Design review of a nanobody against a Vagococcus salmoninarum DUF2922 protein

The starting design was a 125-residue nanobody that laid its CDR3 along an exposed strand of the target, a DUF2922 domain-containing protein from Vagococcus salmoninarum. All structures here were modeled, so every effect on binding is a prediction and none was measured.

Target sequence: MGTYSYKIIAMLTDGQEVSFNLESNEEIEEVTEFYRKQLAEGALSVVGSSECFVFPTDKIINLAIRNINSCRRRWGC

Starting nanobody: QVQLVESGGGSVQAGGSLRLSCAASGSTSSIYSIGWFRQAPGKEREGVAALRTSDGRTYYADSVKGRFTVSLDNAKNTVYLQMNSLKPEDTALYYCAAEAWIRISRGPSDEIDYWGQGTQVTVSA

Predicted complex (target, then binder):
């Protein structure tokens, strides 16, 4: 459980979209640096409670990091 | 996979109360948020109330704020919707719905990953 809630959204070259939620004590700058380093190492890893997905960097068009702490009325922001 | 089963719907006069239940089973640790949508005949489905599982933060549609309360019993993996001061315009099919922590999709993005079959609420004048 963290201080910040983020939604991470990766657009893939095949038209799929991967989105996942992250709860973190780190501010957006540190979260951004973490993912930049992952992508520089060659892949994005998404780790769930019972599954893990790995996407090679060259299959990712972009990655967005959105702080969702201020979401008001939208369910699932 | 997650299964959602609603109960508690029925008919009530305006001003009355109902409590809906949604029992979640399966991979319930994968649920990021859970709550309720509704759809009246001829209208678009709308979000009613939801709860974020990580911190318990709640969300309510303006039309139900102050009248409806969403809550979660973690021990039973059950989310509730307490509906007070019911009005005829609350008449709808009510769906339990849940968003997963991780979503992979192709085509139109729907932020809800799991749906129940729905339970009818009818409020007569």
């Amino acid at each position: 459980m963290g201080t910040y809630s983020y939604k991470i959204i990766a657009m893939l070259t095949d038209g799929q979209e991967v989105s996942f939620n992250l709860e973190s004590n780190e501010e957006i700058e540190e979260v951004t640096e973490f993912y930049r380093k992952q992508l520089a190492e060659g892949a994005l890893s998404v780790v769930g409670s019972s599954e893990c997905f790995v996407f090679p960097t060259d299959k990712i068009i972009n990655l967005a990091i959105r702080n969702i702490n201020s979401c008001r009325r939208r369910w699932g922001c | 996979q997650v299964q959602l089963v609603e109960s508690g719907g029925g008919s009530v006069q305006a001003g009355g109360s109902l409590r809906l239940s949604c029992a979640a089973s399966g991979s319930t640790s994968s649920i990021y948020s859970i709550g309720w949508f509704r759809q009246a005949p001829g209208k678009e489905r709308e979000g009613v109330a939801a709860l974020r599982t990580s911190d318990g933060r709640t969300y309510y549609a303006d039309s139900v704020k102050g009248r409806f309360t969403v809550s979660l019993d973690n021990a039973k993996n059950t989310v509730y919707l307490q509906m007070n001061s019911l009005k005829p315009e609350d008449t709808a099919l009510y769906y339990c719905a849940a968003e997963a922590w991780i979503r992979i999709s192709r085509g139109p993005s729907d932020e809800i990953d799991y749906w129940g079959q729905g339970t009818q609420v009818t409020v007569s004048a």

Numbering is sequential along each chain, with no antibody scheme, and residues belong to the nanobody unless marked as the target's. In CDR3, W101, R103 and S105 paired backbone to backbone with target N21, S19 and E17, while I102 and I104 covered a hydrophobic patch alongside. F37, A50, Y59, A97 and I112 surrounded target W75. Each variant was built on the reference, the best design up to that point.

The first variant was A98S/R106K, in CDR3. A98 had grazed target W75, and R106 had hydrogen-bonded to the backbone of target D14 and rested on target Q16. Computed binding was essentially unchanged, so the starting design remained the reference. Both new residues kept those contacts, suggesting that lysine could do the job of arginine here.

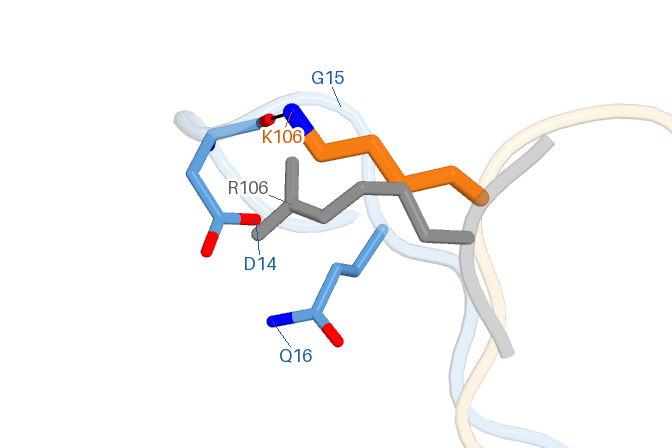
R106K beside target D14, G15 and Q16, with the old side chain gray, the new one orange and the target's residues blue. Dashes in these pictures mark polar contacts in a single prediction; the text follows the consensus of the predictions, so the two can differ.

A97K replaced a small CDR3 residue that lay against target W75. It ranked far lower and was dropped. The model could not place the variant with confidence; a long, charged side chain probably did not fit the space around the tryptophan.

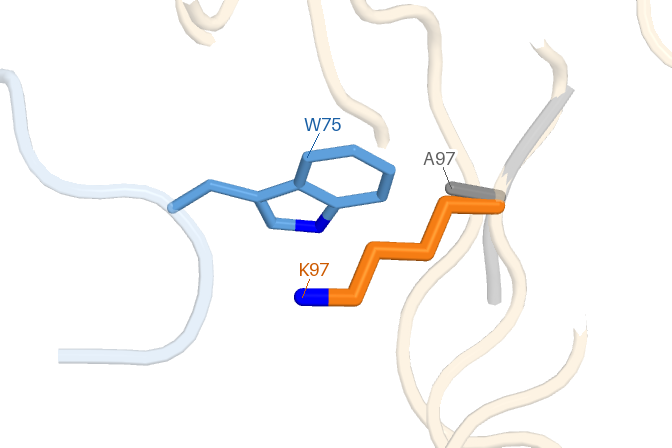
A97K laid onto the reference pose, with target W75.

Y59R/G107T changed a CDR2 tyrosine that touched target W75 and a CDR3 glycine with no lasting contact. The pair came out ahead in the prediction and became the reference. E99 gained a hydrogen bond to target N21, but R59 sat near the like charge of target R72 and T107 made no steady contact. The new side chains' contacts did not explain the gain.

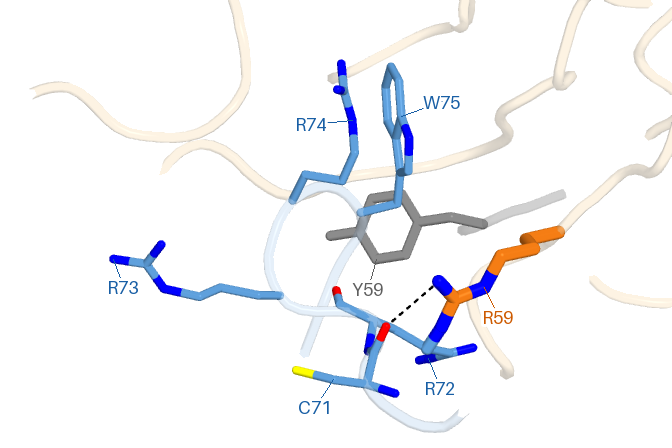
Y59R near target C71, R72, R73, R74 and W75.

I102F enlarged the CDR3 residue lying on target F20, V46 and F53. Computed binding went up, and the replacement was carried forward. The phenylalanine met target V18, V46 and F53, while salt bridges appeared from R103 to target E17 and from E111 to target R72. The ring probably suited the hydrophobic patch and may have resettled the loop.

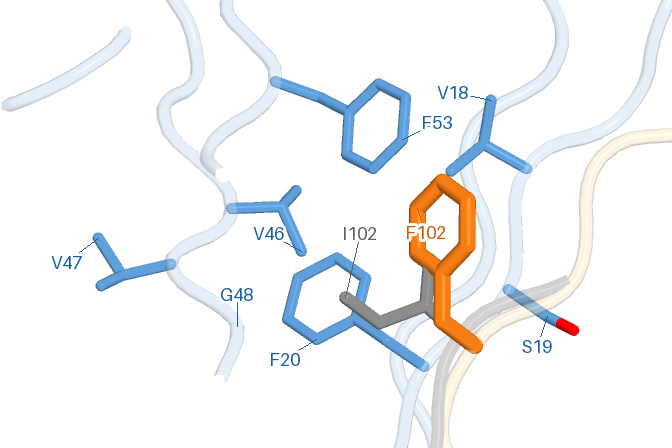
I102F among target V18, F20, V46 and F53.

In A50F/R103K/P108A, the original A50 had touched target W75, R103 had formed a salt bridge with target E17, and P108 had brushed that glutamate. The combination was predicted to weaken binding greatly and was discarded. F50 still met the tryptophan and K103 kept its backbone pairing, but the salt bridge and the contact at 108 disappeared. Crowding at 50 or a looser loop may have contributed too.

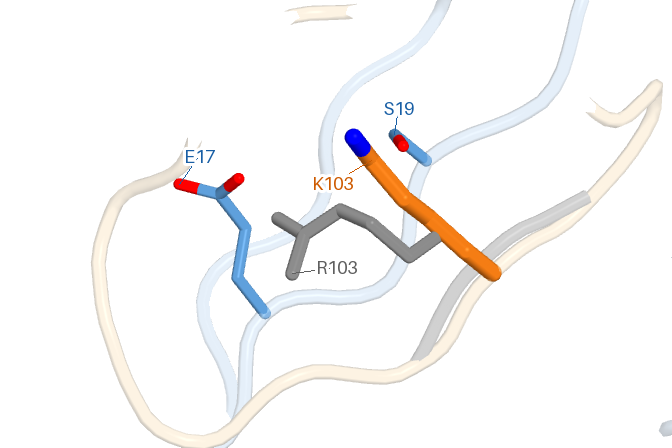
R103K with target E17 and S19.

D110L replaced the CDR3 aspartate that formed a salt bridge with target R74. It was predicted to destabilize the complex severely and was not kept. Leucine found no steady partner, and the bridges from R103 to target E17 and E111 to target R72 also went. The acid probably anchored this part of the loop to the target's arginine-rich end.

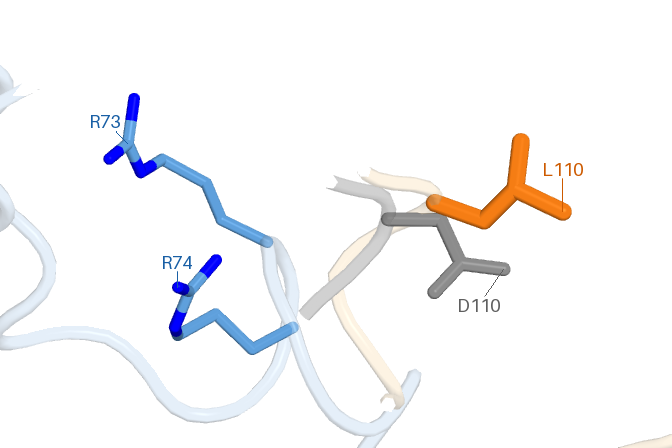
D110L near target R73 and R74.

R103K was next made alone, at the residue that bridged to target E17 and paired with the backbone of target S19. It ranked lower, leaving the reference in place. The backbone pairing survived, but the salt bridge did not. Arginine's longer reach and broader charged group probably suited the glutamate better. The drop was smaller than with A50F and P108A added, implicating at least one of those as well.

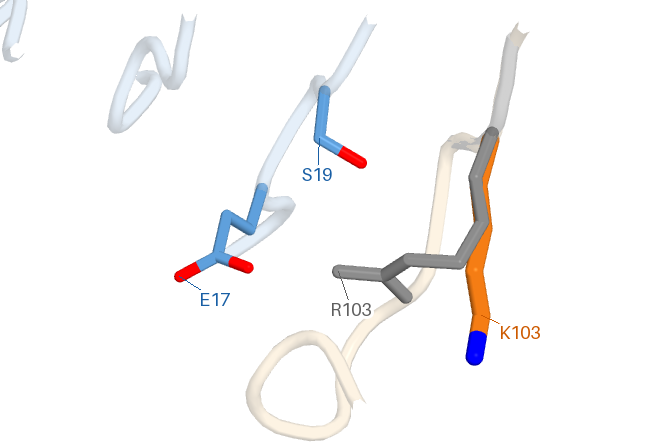
R103K alongside target E17 and S19.

Y32N/R52K/R59L altered CDR1 and CDR2. Y32 had lain on target N21 and hydrogen-bonded to target E23; R52 had engaged target S5 and E23; R59 had hydrogen-bonded to the backbone of target N69. Computed binding fell sharply, and the set was dropped. N32 made only glancing contacts, K52 kept the salt bridge to target E23 but lost target S5, and L59 lay on target C71 and C77. That nonpolar contact apparently could not offset the thinner polar network.

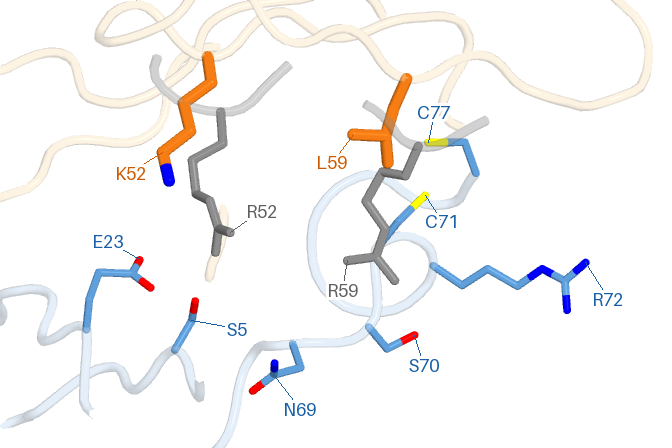
R59L and R52K with target S5, E23, N69, C71, R72 and C77.

A100R/I104L changed an alanine that skimmed target K7 and N21 and an isoleucine resting on target Q16, V18 and F55. The variant came out far behind in the prediction and was set aside. R100 hardly engaged the target, and L104 no longer reached target F55. Either poorer hydrophobic fit or extra positive charge near target K7 could have been responsible.

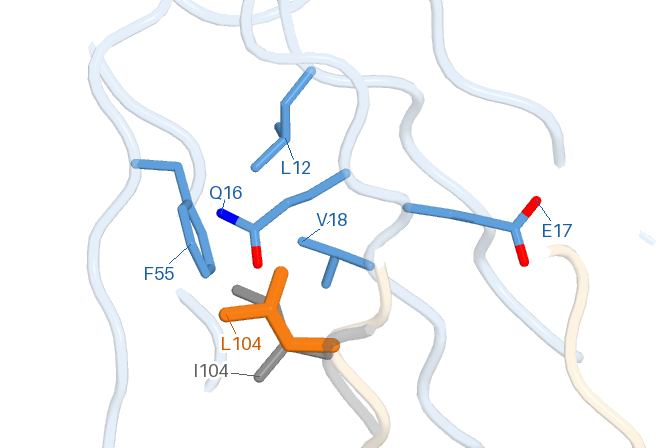
I104L among target L12, Q16, V18 and F55.

R59Y/P108L restored the tyrosine at 59, where arginine had bonded to the backbone of target N69, and replaced the proline beside target E17. It ranked much lower and was not retained. Y59 had no stable contact, while L108 pressed on target E17 and the R103 salt bridge vanished. Leucine may have displaced that bridge, though its effect could not be separated from the change at 59.

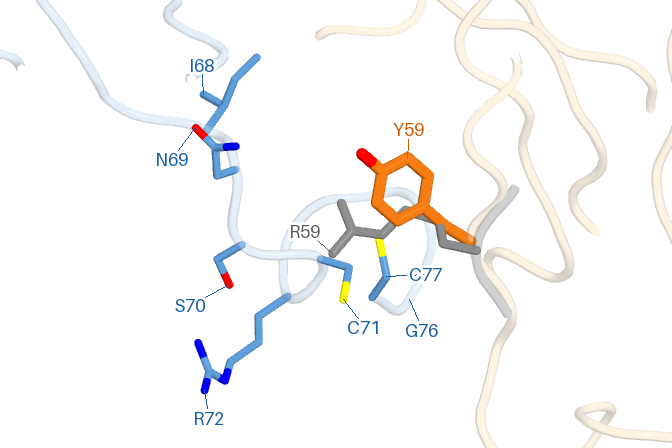
R59Y near target N69, C71, R72 and C77.

Y32R/I34S/S109G replaced the tyrosine on target N21 and E23, an isoleucine at the fringe of target W75, and a serine whose backbone bonded to target E17. The prediction put it far behind, and the reference stood. No reliable pose emerged, so the cause was uncertain. Losing the ring, weakening the nanobody's core at 34 or loosening CDR3 were all possible.

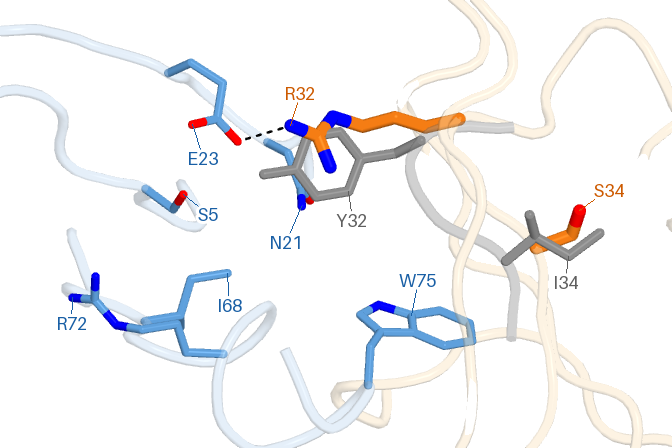
Y32R and I34S with target N21, E23, R72 and W75.

R103S/P108Q changed both the salt-bridge partner of target E17 and the proline that brushed it. Computed binding went down steeply, and neither replacement was kept. S103 held the backbone pairing and added a hydrogen bond to target S19, while Q108 lay on target E17. These neutral contacts seemed a poor substitute for the charge pair and the proline's rigidity.

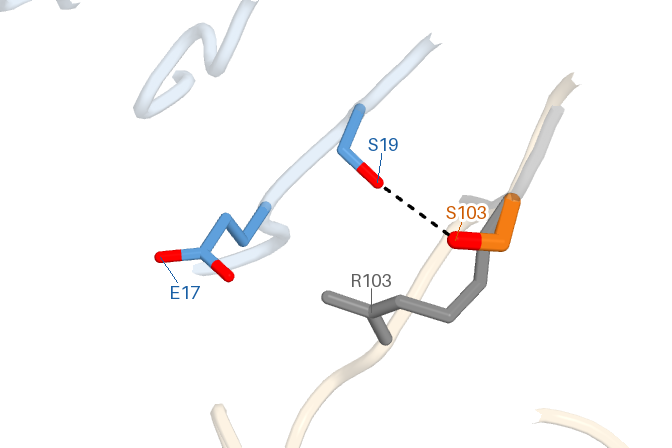
R103S with target E17 and S19.

A98I/T107S involved an alanine with no steady target contact and a threonine that just reached target E17. The pair was predicted to destabilize the complex greatly and was discarded. Neither new residue engaged the target, so the contacts offered little explanation. A change in the shape of CDR3 was one possibility.

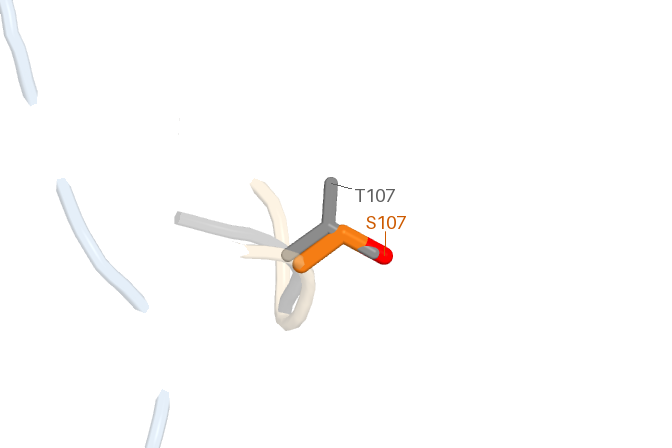
T107S, with no target residue close enough to be drawn.

Y32D/I34L replaced the CDR1 tyrosine on target N21 and E23 and the isoleucine that grazed target W75. It ranked far below the reference and was dropped. D32 formed a salt bridge with target R72 in place of the ring's contacts, L34 stayed peripheral, and R52 lost its hydrogen bond to target S5. The new charge pair probably did not make up for the tyrosine, although I34L may have shared the cost.

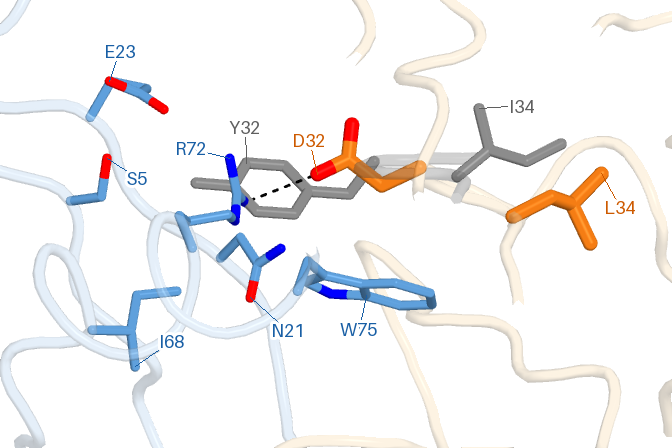
Y32D and I34L with target S5, N21, E23, R72 and W75.

R59Y/F102I/T107V changed the arginine bonded to target N69, the phenylalanine on the hydrophobic patch and the threonine near target E17. It was predicted to weaken binding and was not adopted. I102 returned to target F20, V46 and F53, but Y59 and V107 made no lasting contacts. The loss of the salt bridges from E99 to target R72 and D110 to target R74 may have mattered.

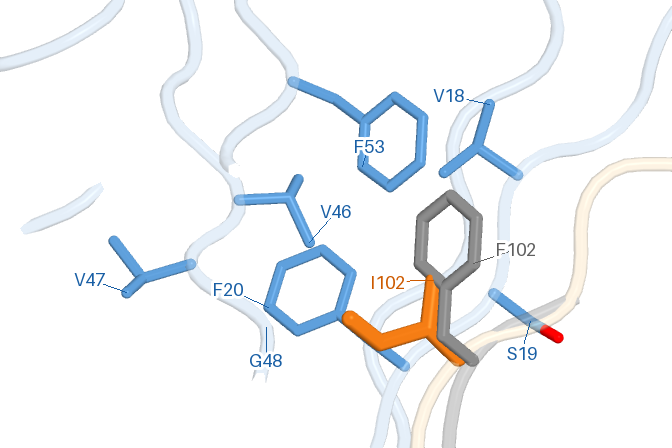
F102I among target V18, F20, V46 and F53.

S29E/S33I/F102I replaced two CDR1 serines, S29 with no steady contact and S33 just touching target W75, along with the phenylalanine on target V18, V46 and F53. This variant was predicted to strengthen binding and became the reference. E29 brushed target S49 and S50, I33 packed against target R72 and W75, and I102 again covered target F20, V46 and F53. The backbones of A100 and W101 gained hydrogen bonds to target N21. Fuller packing at 33 was a plausible cause, especially as phenylalanine had earlier outranked isoleucine at 102, but no variant isolated it.

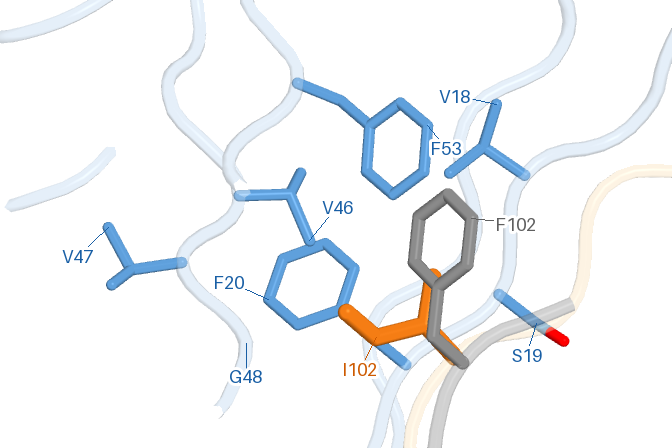
F102I against target V18, F20, V46 and F53.

I102E/D110E changed the isoleucine on target F20, V46 and F53 and the aspartate paired with target R74. Computed binding went down, and the reference was retained. E110 preserved the salt bridge, while E102 hydrogen-bonded to target S49 and lost target V46. Placing a charge on the hydrophobic patch seemed the likelier cost.

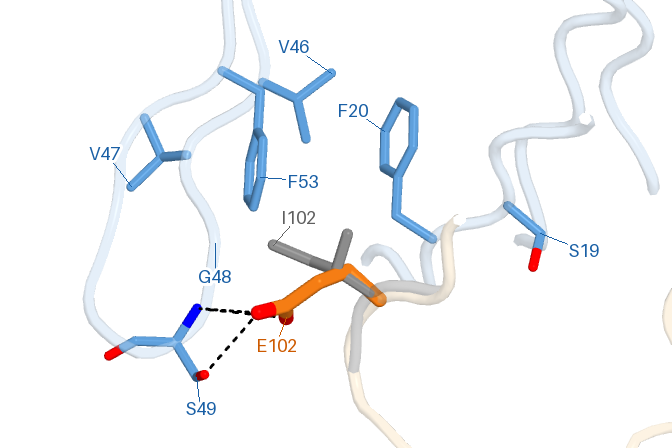
I102E near target F20, V46, G48, S49 and F53.

S105T added a methyl group to the residue whose backbone paired with target E17. It came out behind in the prediction and was not kept. The pairing persisted and R106 gained a salt bridge to target D14, but the hydrogen bonds from S109 to target E17 and E99 to target N21 were lost. The branched side chain may have nudged the loop.

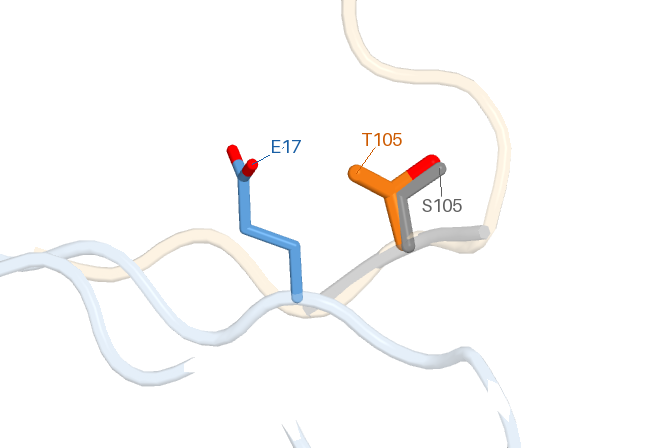
S105T beside target E17.

The best design overall carried S29E/S33I/Y59R/G107T, with position 102 back at isoleucine. It ranked far higher than the start, and its interface was predicted with confidence.

Final nanobody: QVQLVESGGGSVQAGGSLRLSCAASGSTESIYIIGWFRQAPGKEREGVAALRTSDGRTRYADSVKGRFTVSLDNAKNTVYLQMNSLKPEDTALYYCAAEAWIRISRTPSDEIDYWGQGTQVTVSA

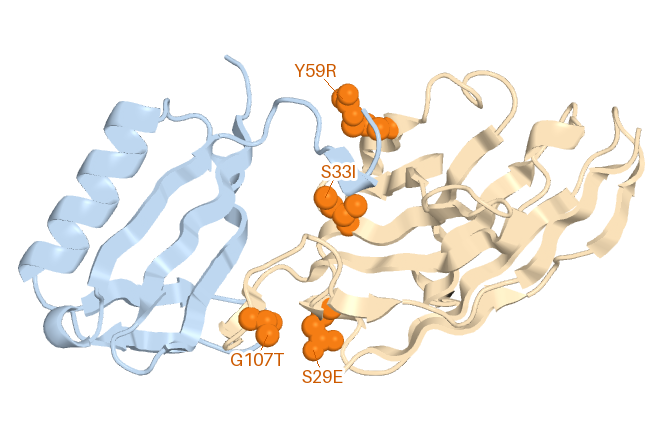
The final complex, with the target pale blue, the nanobody pale orange and side chains that differ from the start as orange spheres.

For this target, the predictions favored a CDR3 paired along target E17 to N21, with hydrophobic side chains on the adjoining patch: isoleucine or phenylalanine at 102 and isoleucine at 104. They favored arginine at 103 for target E17, serine at 105, an acid at 110 for target R74, and E99 between target K7 and R72. The highest-ranked design held target E23 with Y32 and R52, and enclosed target W75 with I33, F37, I112 and small alanines at 50 and 97. The clearest things to avoid were lysine at 97 or 103, leucine at 110 and threonine at 105. Variants that replaced Y32 or P108, enlarged A50 or charged position 102 also ranked lower, though always with other replacements present.